Scientist: How does this 79-residue minibinder sit on its target, the ribosomal protein S18 acetylase RimI from Pseudomonadota?

Target: MTGNLVAAGKKTMTTLTIRPVEDADLPFIRSLSPTLAAKAGLSWHSDAVVQKFQDDYIDAMMAATDVRNATYVAVRGDEPLGFVHVREREDEVSGEMVATVPLLAVKDGAQGLGVGQALMAAAEDWTRANGFRLLHLEVFWNNAQGRHFYEKQGYLTETINLIKPLG

Starting design: MLSREEIRAAIRALPRSERRRLFRAAIRNVNDLDAFARELEESLARYGAGAAGQRLSEREARRGIDYLVGQFPSQYRLN

Structure prediction before any mutation:
Amino acid sequence: MTGNLVAAGKKTMTTLTIRPVEDADLPFIRSLSPTLAAKAGLSWHSDAVVQKFQDDYIDAMMAATDVRNATYVAVRGDEPLGFVHVREREDEVSGEMVATVPLLAVKDGAQGLGVGQALMAAAEDWTRANGFRLLHLEVFWNNAQGRHFYEKQGYLTETINLIKPLG
Amino acid sequence: MLSREEIRAAIRALPRSERRRLFRAAIRNVNDLDAFARELEESLARYGAGAAGQRLSEREARRGIDYLVGQFPSQYRLN
Repeated sequence: MTGNLVAAGKKTMTTLTIRPVEDADLPFIRSLSPTLAAKAGLSWHSDAVVQKFQDDYIDAMMAATDVRNATYVAVRGDEPLGFVHVREREDEVSGEMVATVPLLAVKDGAQGLGVGQALMAAAEDWTRANGFRLLHLEVFWNNAQGRHFYEKQGYLTETINLIKPLG
Repeated sequence: MLSREEIRAAIRALPRSERRRLFRAAIRNVNDLDAFARELEESLARYGAGAAGQRLSEREARRGIDYLVGQFPSQYRLN
């Protein structure tokens, strides 16, 4: 959460607020799909394939009706800056119900302002409120910024997926 | 009509490779629940899983999609 201080002669209302998603936020959420697709770093796939998958993935997550889930939007004034989606998941090792964050995105120009940290704190609060003891997520290896961000937040590496192009 | 838990149990009984294939089908068919229902029916029948041979409703397809998309890692997550 950022402070309220701004330059002289401008409003001091730079307060970061995290709130639940509203239907009016869905175009904003969808508008972040290119940023997510671009940061994947999947050079063995065409850009069109990656973009379509990312679009479909967001649509699938936002259409959830049969799982516990929450979506939070970070706003400053009336300007949305990012969002997080968190939902229940069965742990593959223990079978216990835990949580996962399939989507976290901060719009270009708002990075470095604590937005991602505030959004993840909301997802973690949601996880605790549901009695889940673990919060799972994945980040692409080529997204070094994302990996560094999660490491600083205390996330531990569980698995590494490897691929070899053979063509 | 299968309950949420019956759908999840039927999917859980499939091999992991088939569950991953169905995850991709779920994403591909996010806007066509009937198409996904047909894919799920086919997988359940192929492996003799719960509900094999039954026609699945769009509501049951949605239950399957919601379960599957939360079970597999997103390849496009970022900060």

Colleague: Its helices cover target Phe53, Tyr57 and Met61 and pair arginines with acidic side chains, while its tail reaches toward target Leu36 and Phe140. Every structure and outcome here is a computed prediction, untested by experiment.

Scientist: The first round gives the binder serine in place of Asp66, which hydrogen-bonds to the target backbone, and proline in place of Asn79, which grazes the target. Would that hurt binding?

Colleague: No, it should help, actually. Ser66 hydrogen-bonds to target Ala64, Asp66 and Arg87; Pro79 finds no steady partner. Removing a negative charge beside target Asp66 may help, though neither mutation is isolated.

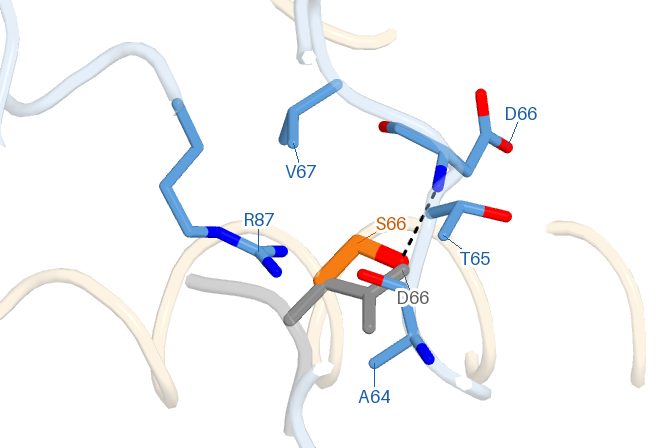
Serine (orange) in place of binder Asp66 (gray), with target Ala64, Asp66 and Arg87 (blue). Here and below, any dashes link polar atoms that lie close in one sampled model; the discussion ignores those that don't recur across predictions.

Scientist: Keeping both, take phenylalanine in place of Val69, which touches target Met61, and arginine in place of Leu78, currently unengaged. Does this variant hold on as well?

Colleague: No, far less well, by prediction. No reliable bound arrangement emerges, so crowding by the larger side chains is only a guess.

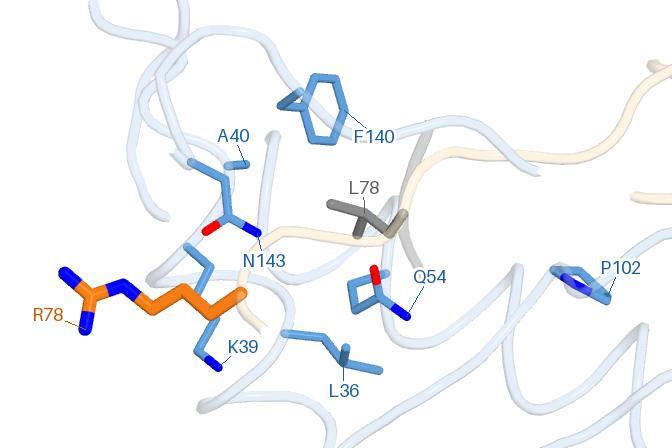
Arginine in place of Leu78, overlaid on the earlier pose with target Leu36, Lys39 and Phe140.

Scientist: Try isoleucine in place of Arg4, lysine in place of Arg8, histidine in place of Gln71 and alanine in place of Pro73. The originals meet target Asp66, Met97 (faintly), Glu90, and His136 with Glu138, respectively. Is binding more or less avid?

Colleague: Much less avid, the predictions suggest. The binder has no dependable placement, and the blame can't be apportioned.

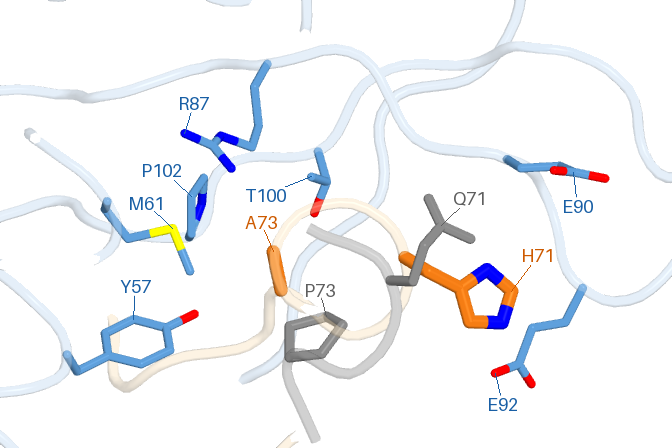
Histidine in place of Gln71 and alanine in place of Pro73, with target Glu90 and Pro102.

Scientist: Binder Arg16 pairs with target Glu92, and Arg77 brushes target Glu138. Would proline in place of Arg16 and histidine in place of Arg77 hurt?

Colleague: No, likely no real effect, so neither is kept. His77 is modelled against target Val101, Leu104 and Tyr150, perhaps offsetting the lost salt bridge.

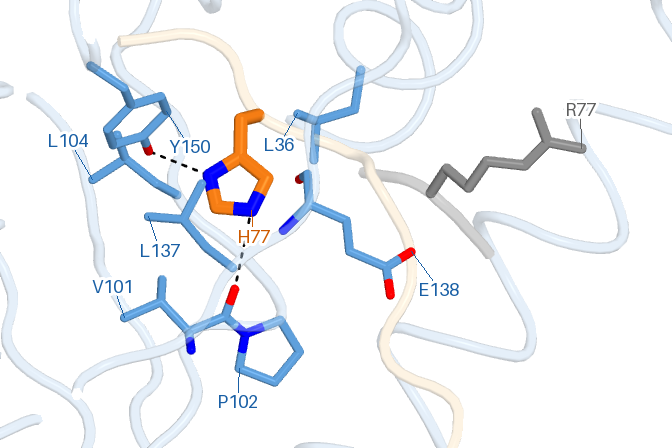
Histidine in place of Arg77, the old binder overlaid on the new pose, with target Val101 and Tyr150.

Scientist: Take asparagine in place of Val30, tryptophan in place of Val69 and lysine in place of the loosely engaged Arg77. The valines touch target Ala60 and Met61. Does it hold as well?

Colleague: No, its predicted hold is far weaker, with no trustworthy pose. Both aromatics tried at binder position 69 accompany large losses, hinting at limited room.

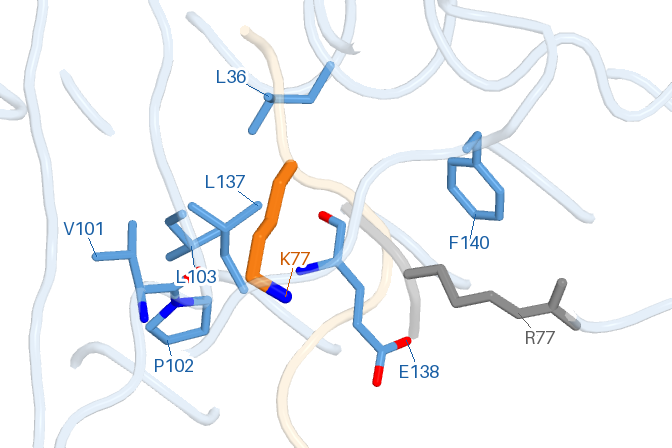
Lysine in place of Arg77, overlaid on the earlier pose with target Val101 and Glu138.

Scientist: Now proline in place of Val30, asparagine in place of Ser66, valine in place of Arg77 and isoleucine in place of Pro79. The first two touch target Ala60 and Asp66, the others little. More avid or less?

Colleague: Far less, as computed. Without a settled pose, the contacts offer no explanation.

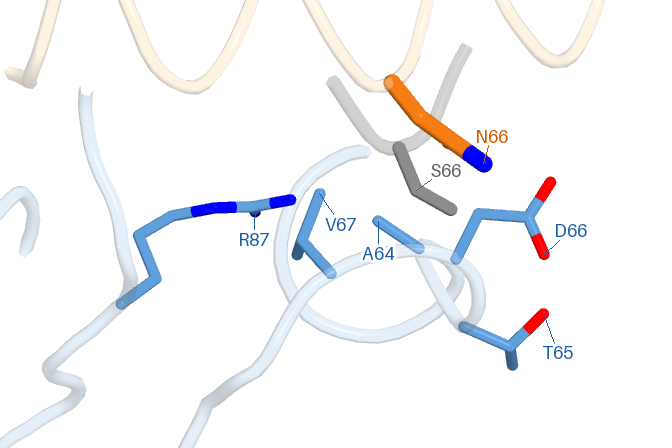
Asparagine in place of Ser66, with target Ala64, Asp66 and Arg87.

Scientist: Binder Gln75 grazes target Phe53, and binder Tyr76 rests on it. Would proline in place of Gln75 and phenylalanine in place of Tyr76 hurt?

Colleague: No, they're predicted to help, and both are kept. The pose shifts: Pro75 makes a backbone hydrogen bond with target Phe140, and Phe76 nestles among target Leu36, Val50, Phe53 and Phe140. That greasy pocket may prefer a ring without a hydroxyl, while proline may stiffen the tail.

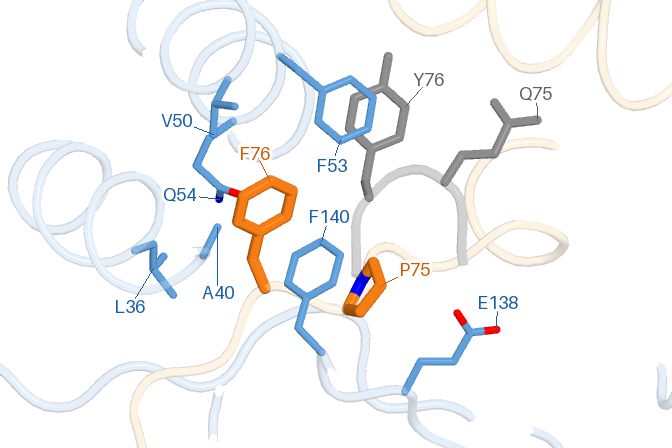
Phenylalanine in place of Tyr76 and proline in place of Gln75, the old binder overlaid on the new pose, with target Phe53 and Phe140.

Scientist: Consider asparagine in place of both Arg8 and Tyr67, tryptophan in place of Phe23 and threonine in place of Val69. Tyr67 bonds to target Glu90, Val69 touches target Met61, and the others make glancing contact. Does it hold as well?

Colleague: No, it's expected to hold far less well. No convincing pose forms, leaving the cause open.

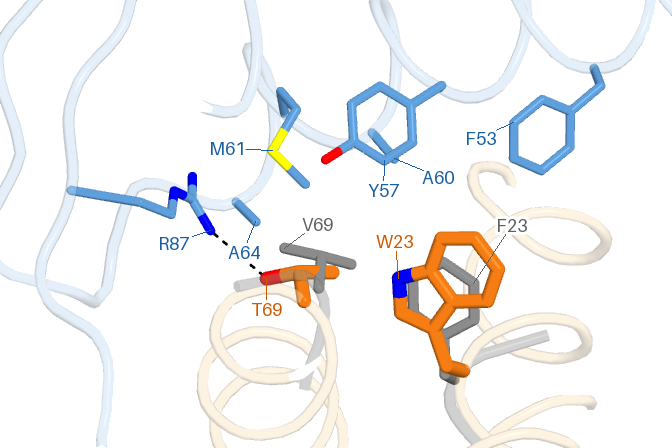
Threonine in place of Val69 and tryptophan in place of Phe23, with target Phe53, Tyr57 and Met61.

Scientist: Binder Arg8 skims target Met97, and Arg77 now bonds to the backbone of target Val101, Pro102 and Glu138. With tyrosine in place of each arginine, is binding more or less avid?

Colleague: Much less, by prediction. Both tyrosines merely brush the target, and binder Phe76 loses target Leu36. Losing the tail's hydrogen bonds plausibly contributes.

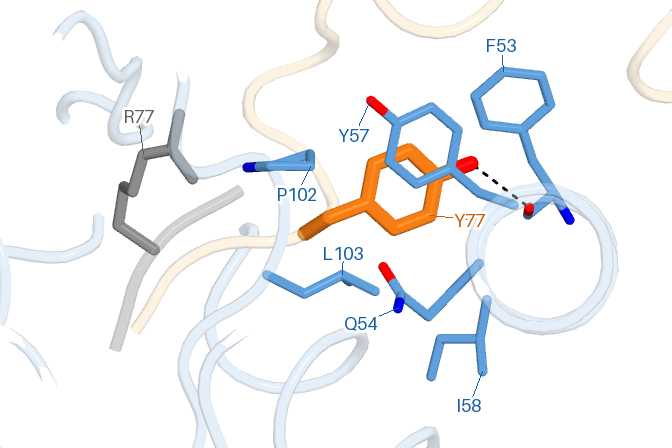
Tyrosine in place of Arg77, the old binder overlaid on the new pose, with target Phe53 and Leu103.

Scientist: Would lysine in place of Arg4, tryptophan in place of Pro73 and threonine in place of Leu78 hurt? Arg4 pairs with target Asp66, Pro73 touches target Pro102 and His136, and Leu78 lies on target Leu36, making backbone bonds to Leu104 and Val106.

Colleague: Yes, that's predicted to hurt. Lys4 keeps the salt bridge, but Trp73 moves to target Phe140 and Thr78 loses target Val106, suggesting a less well seated tail.

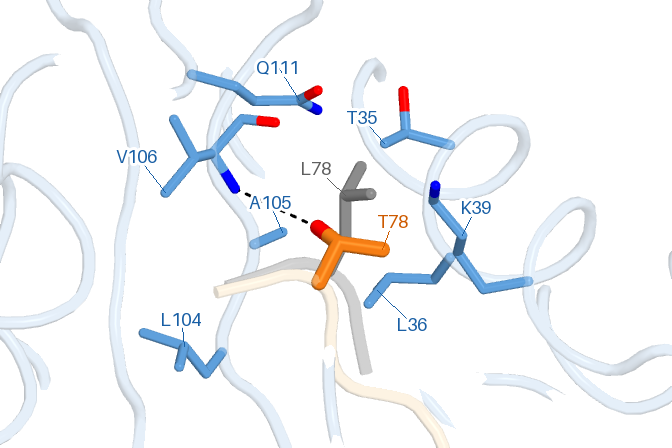
Threonine in place of Leu78, with target Leu36, Leu104 and Val106.

Scientist: With histidine in place of Val30, which touches target Ala60, does it hold as well?

Colleague: Yes, just as well in the prediction, so valine stays. His30 also reaches target Asp56 and Asp59, apparently without benefit.

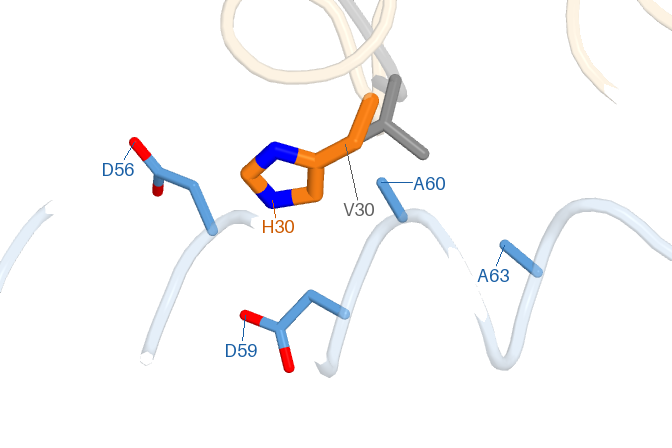
Histidine in place of Val30, with target Asp56, Asp59 and Ala60.

Scientist: And valine in place of Leu78, which lies against target Thr35, Leu36, Lys39 and Ala105? More avid or less?

Colleague: More avid, as modelled, making this the best design so far. Val78 keeps both backbone bonds and trades target Ala105 for Gln111. This mutation stands alone, so it earns the credit; a compact, branched hydrocarbon probably suits the extended backbone.

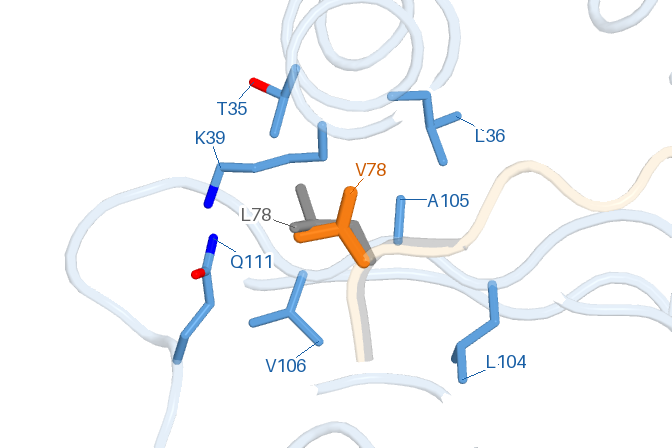
Valine in place of Leu78, with target Leu36, Val106 and Gln111.

Scientist: Binder Arg63 pairs with target Asp66, and Ser74 touches target Phe53 and Tyr57. Would asparagine in place of Arg63 and valine in place of Ser74 hurt?

Colleague: Yes, the predicted loss is large. Val74 keeps serine's contacts, but the salt bridge disappears and binder Arg77 leaves target Val139 and Tyr150. That doesn't clearly explain so big a drop.

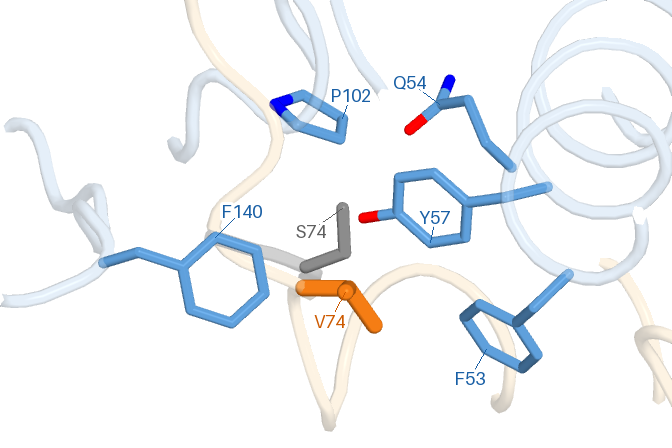
Valine in place of Ser74, with target Phe53 and Tyr57.

Scientist: This round has histidine in place of Val30, isoleucine in place of Val69 and threonine in place of Arg77. The originals touch target Ala60, Met61 and the backbone around Pro102, respectively. Does it hold as well?

Colleague: Yes, and even better, by prediction; all three are kept. Ile69 spans target Ala60 and Met61, and Thr77 hydrogen-bonds to target Tyr150. Since His30 alone changes little, the gain probably involves one or both of those.

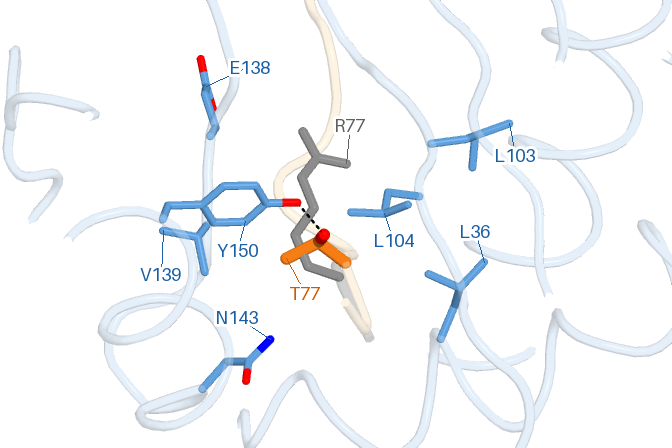
Threonine in place of Arg77, with target Val139, Asn143 and Tyr150.

Scientist: With glutamate in place of Arg59, which has no lasting target contact, is binding more or less avid?

Colleague: Apparently neither; predicted binding looks unchanged, and arginine stays. Glu59 sits near target Asp66, but any repulsion seems tolerable.

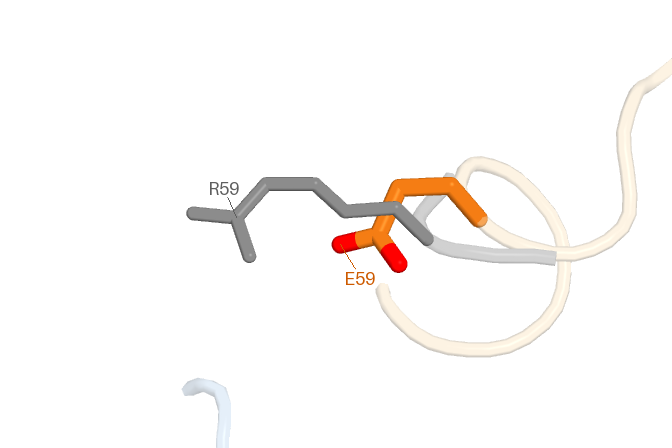
Glutamate in place of Arg59, with no target residue close enough to draw.

Scientist: Binder Pro75 lies along target Glu138 to Phe140, and Pro79 against target Gly146 and Phe149. Would phenylalanine in place of Pro75 and isoleucine in place of Pro79 hurt?

Colleague: Yes, it's expected to. Ile79 reaches target Leu104, but Phe75 loses the backbone bond to target Phe140, and binder Pro73 loses its packing. The prolines may keep the tail in shape.

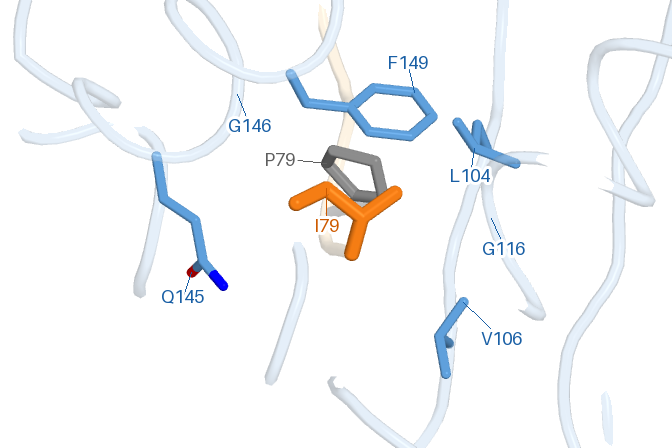
Isoleucine in place of Pro79, with target Leu104, Gln145 and Phe149.

Scientist: Take leucine in place of Ile27, tyrosine in place of both Asn31 and Arg63, and proline in place of Ser74. Ile27 and Ser74 touch target Tyr57, Arg63 pairs with target Asp66, and Asn31 is free. Does it hold as well?

Colleague: Yes, better still, as computed, and all carry forward. Leu27 and Pro74 each meet target Phe53 and Tyr57, Tyr31 reaches target Ala63, and Tyr63 covers target Val67. Together, the added packing may outweigh the lost salt bridges, including binder Arg8's with target Glu88.

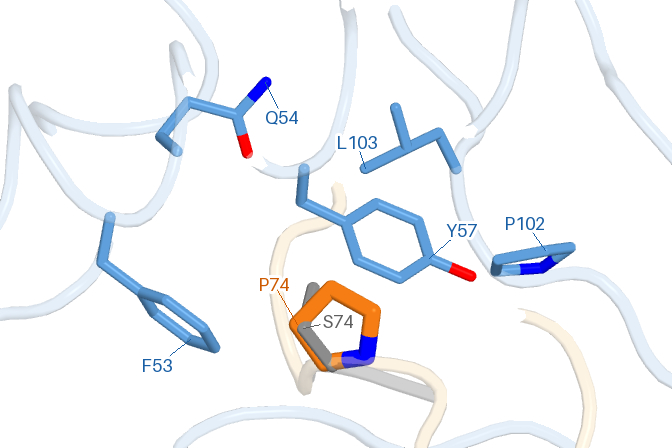
Proline in place of Ser74, with target Phe53 and Tyr57.

Scientist: Binder Ser66 bonds to the backbone of target Ala64 and Asp66, and Pro79 still touches target Gly146 and Phe149. With asparagine in place of Ser66 and isoleucine in place of Pro79, more avid or less?

Colleague: Less avid, the predictions say. Asn66 trades those bonds for ones to target Thr65 and Arg87, Ile79 gains a backbone bond to target Gly112, and binder Thr77 loses target Val139. The smaller originals may simply fit better.

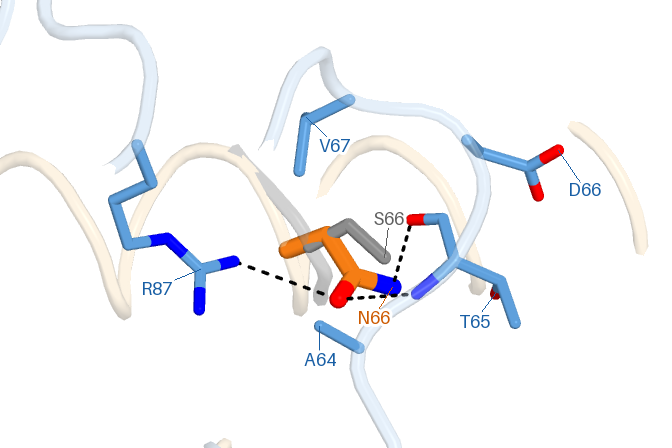
Asparagine in place of Ser66, with target Thr65, Val67 and Arg87.

Scientist: Which design comes out best?

Colleague: The one that adds Leu27, Tyr31, Tyr63 and Pro74. It's predicted to bind far better than the start, with a confidently modelled interface.

Final design: MLSREEIRAAIRALPRSERRRLFRAALRNHYDLDAFARELEESLARYGAGAAGQRLSEREARYGISYLIGQFPPPFTVP

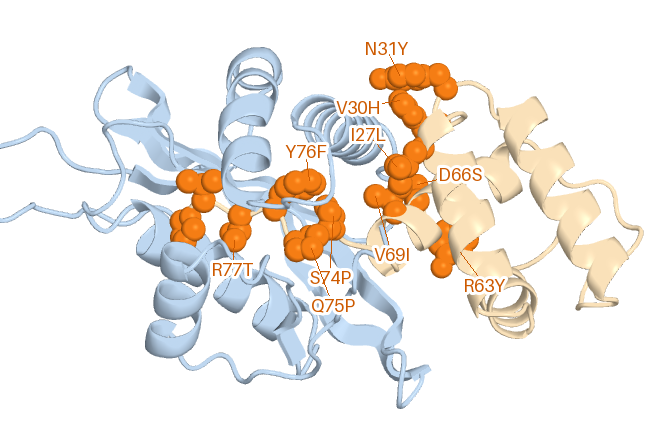
The final complex, with the target pale blue, the binder pale orange and side chains that differ from the start as orange spheres.

Scientist: So what does this target want?

Colleague: The predictions favor a compact, proline-rich binder tail: phenylalanine at 76 in the pocket by target Phe53 and Phe140, threonine at 77 bonding to target Tyr150, and valine at 78 pairing its backbone with target Leu104 and Val106. On the binder's helices, they favor nonpolar residues at 23 and 27 over target Phe53 and Tyr57, a medium aliphatic at 69 on target Met61, a small neutral hydrogen-bonder at 66, and arginines or polar groups facing target Asp66, Glu90 and Glu92.

They disfavor aromatics at binder positions 69, 73 and 75, tyrosine at 77, polar residues at 78, asparagine at 66 and isoleucine at 79. Most of this is inferred from grouped mutations; only Val78 shows a predicted gain by itself.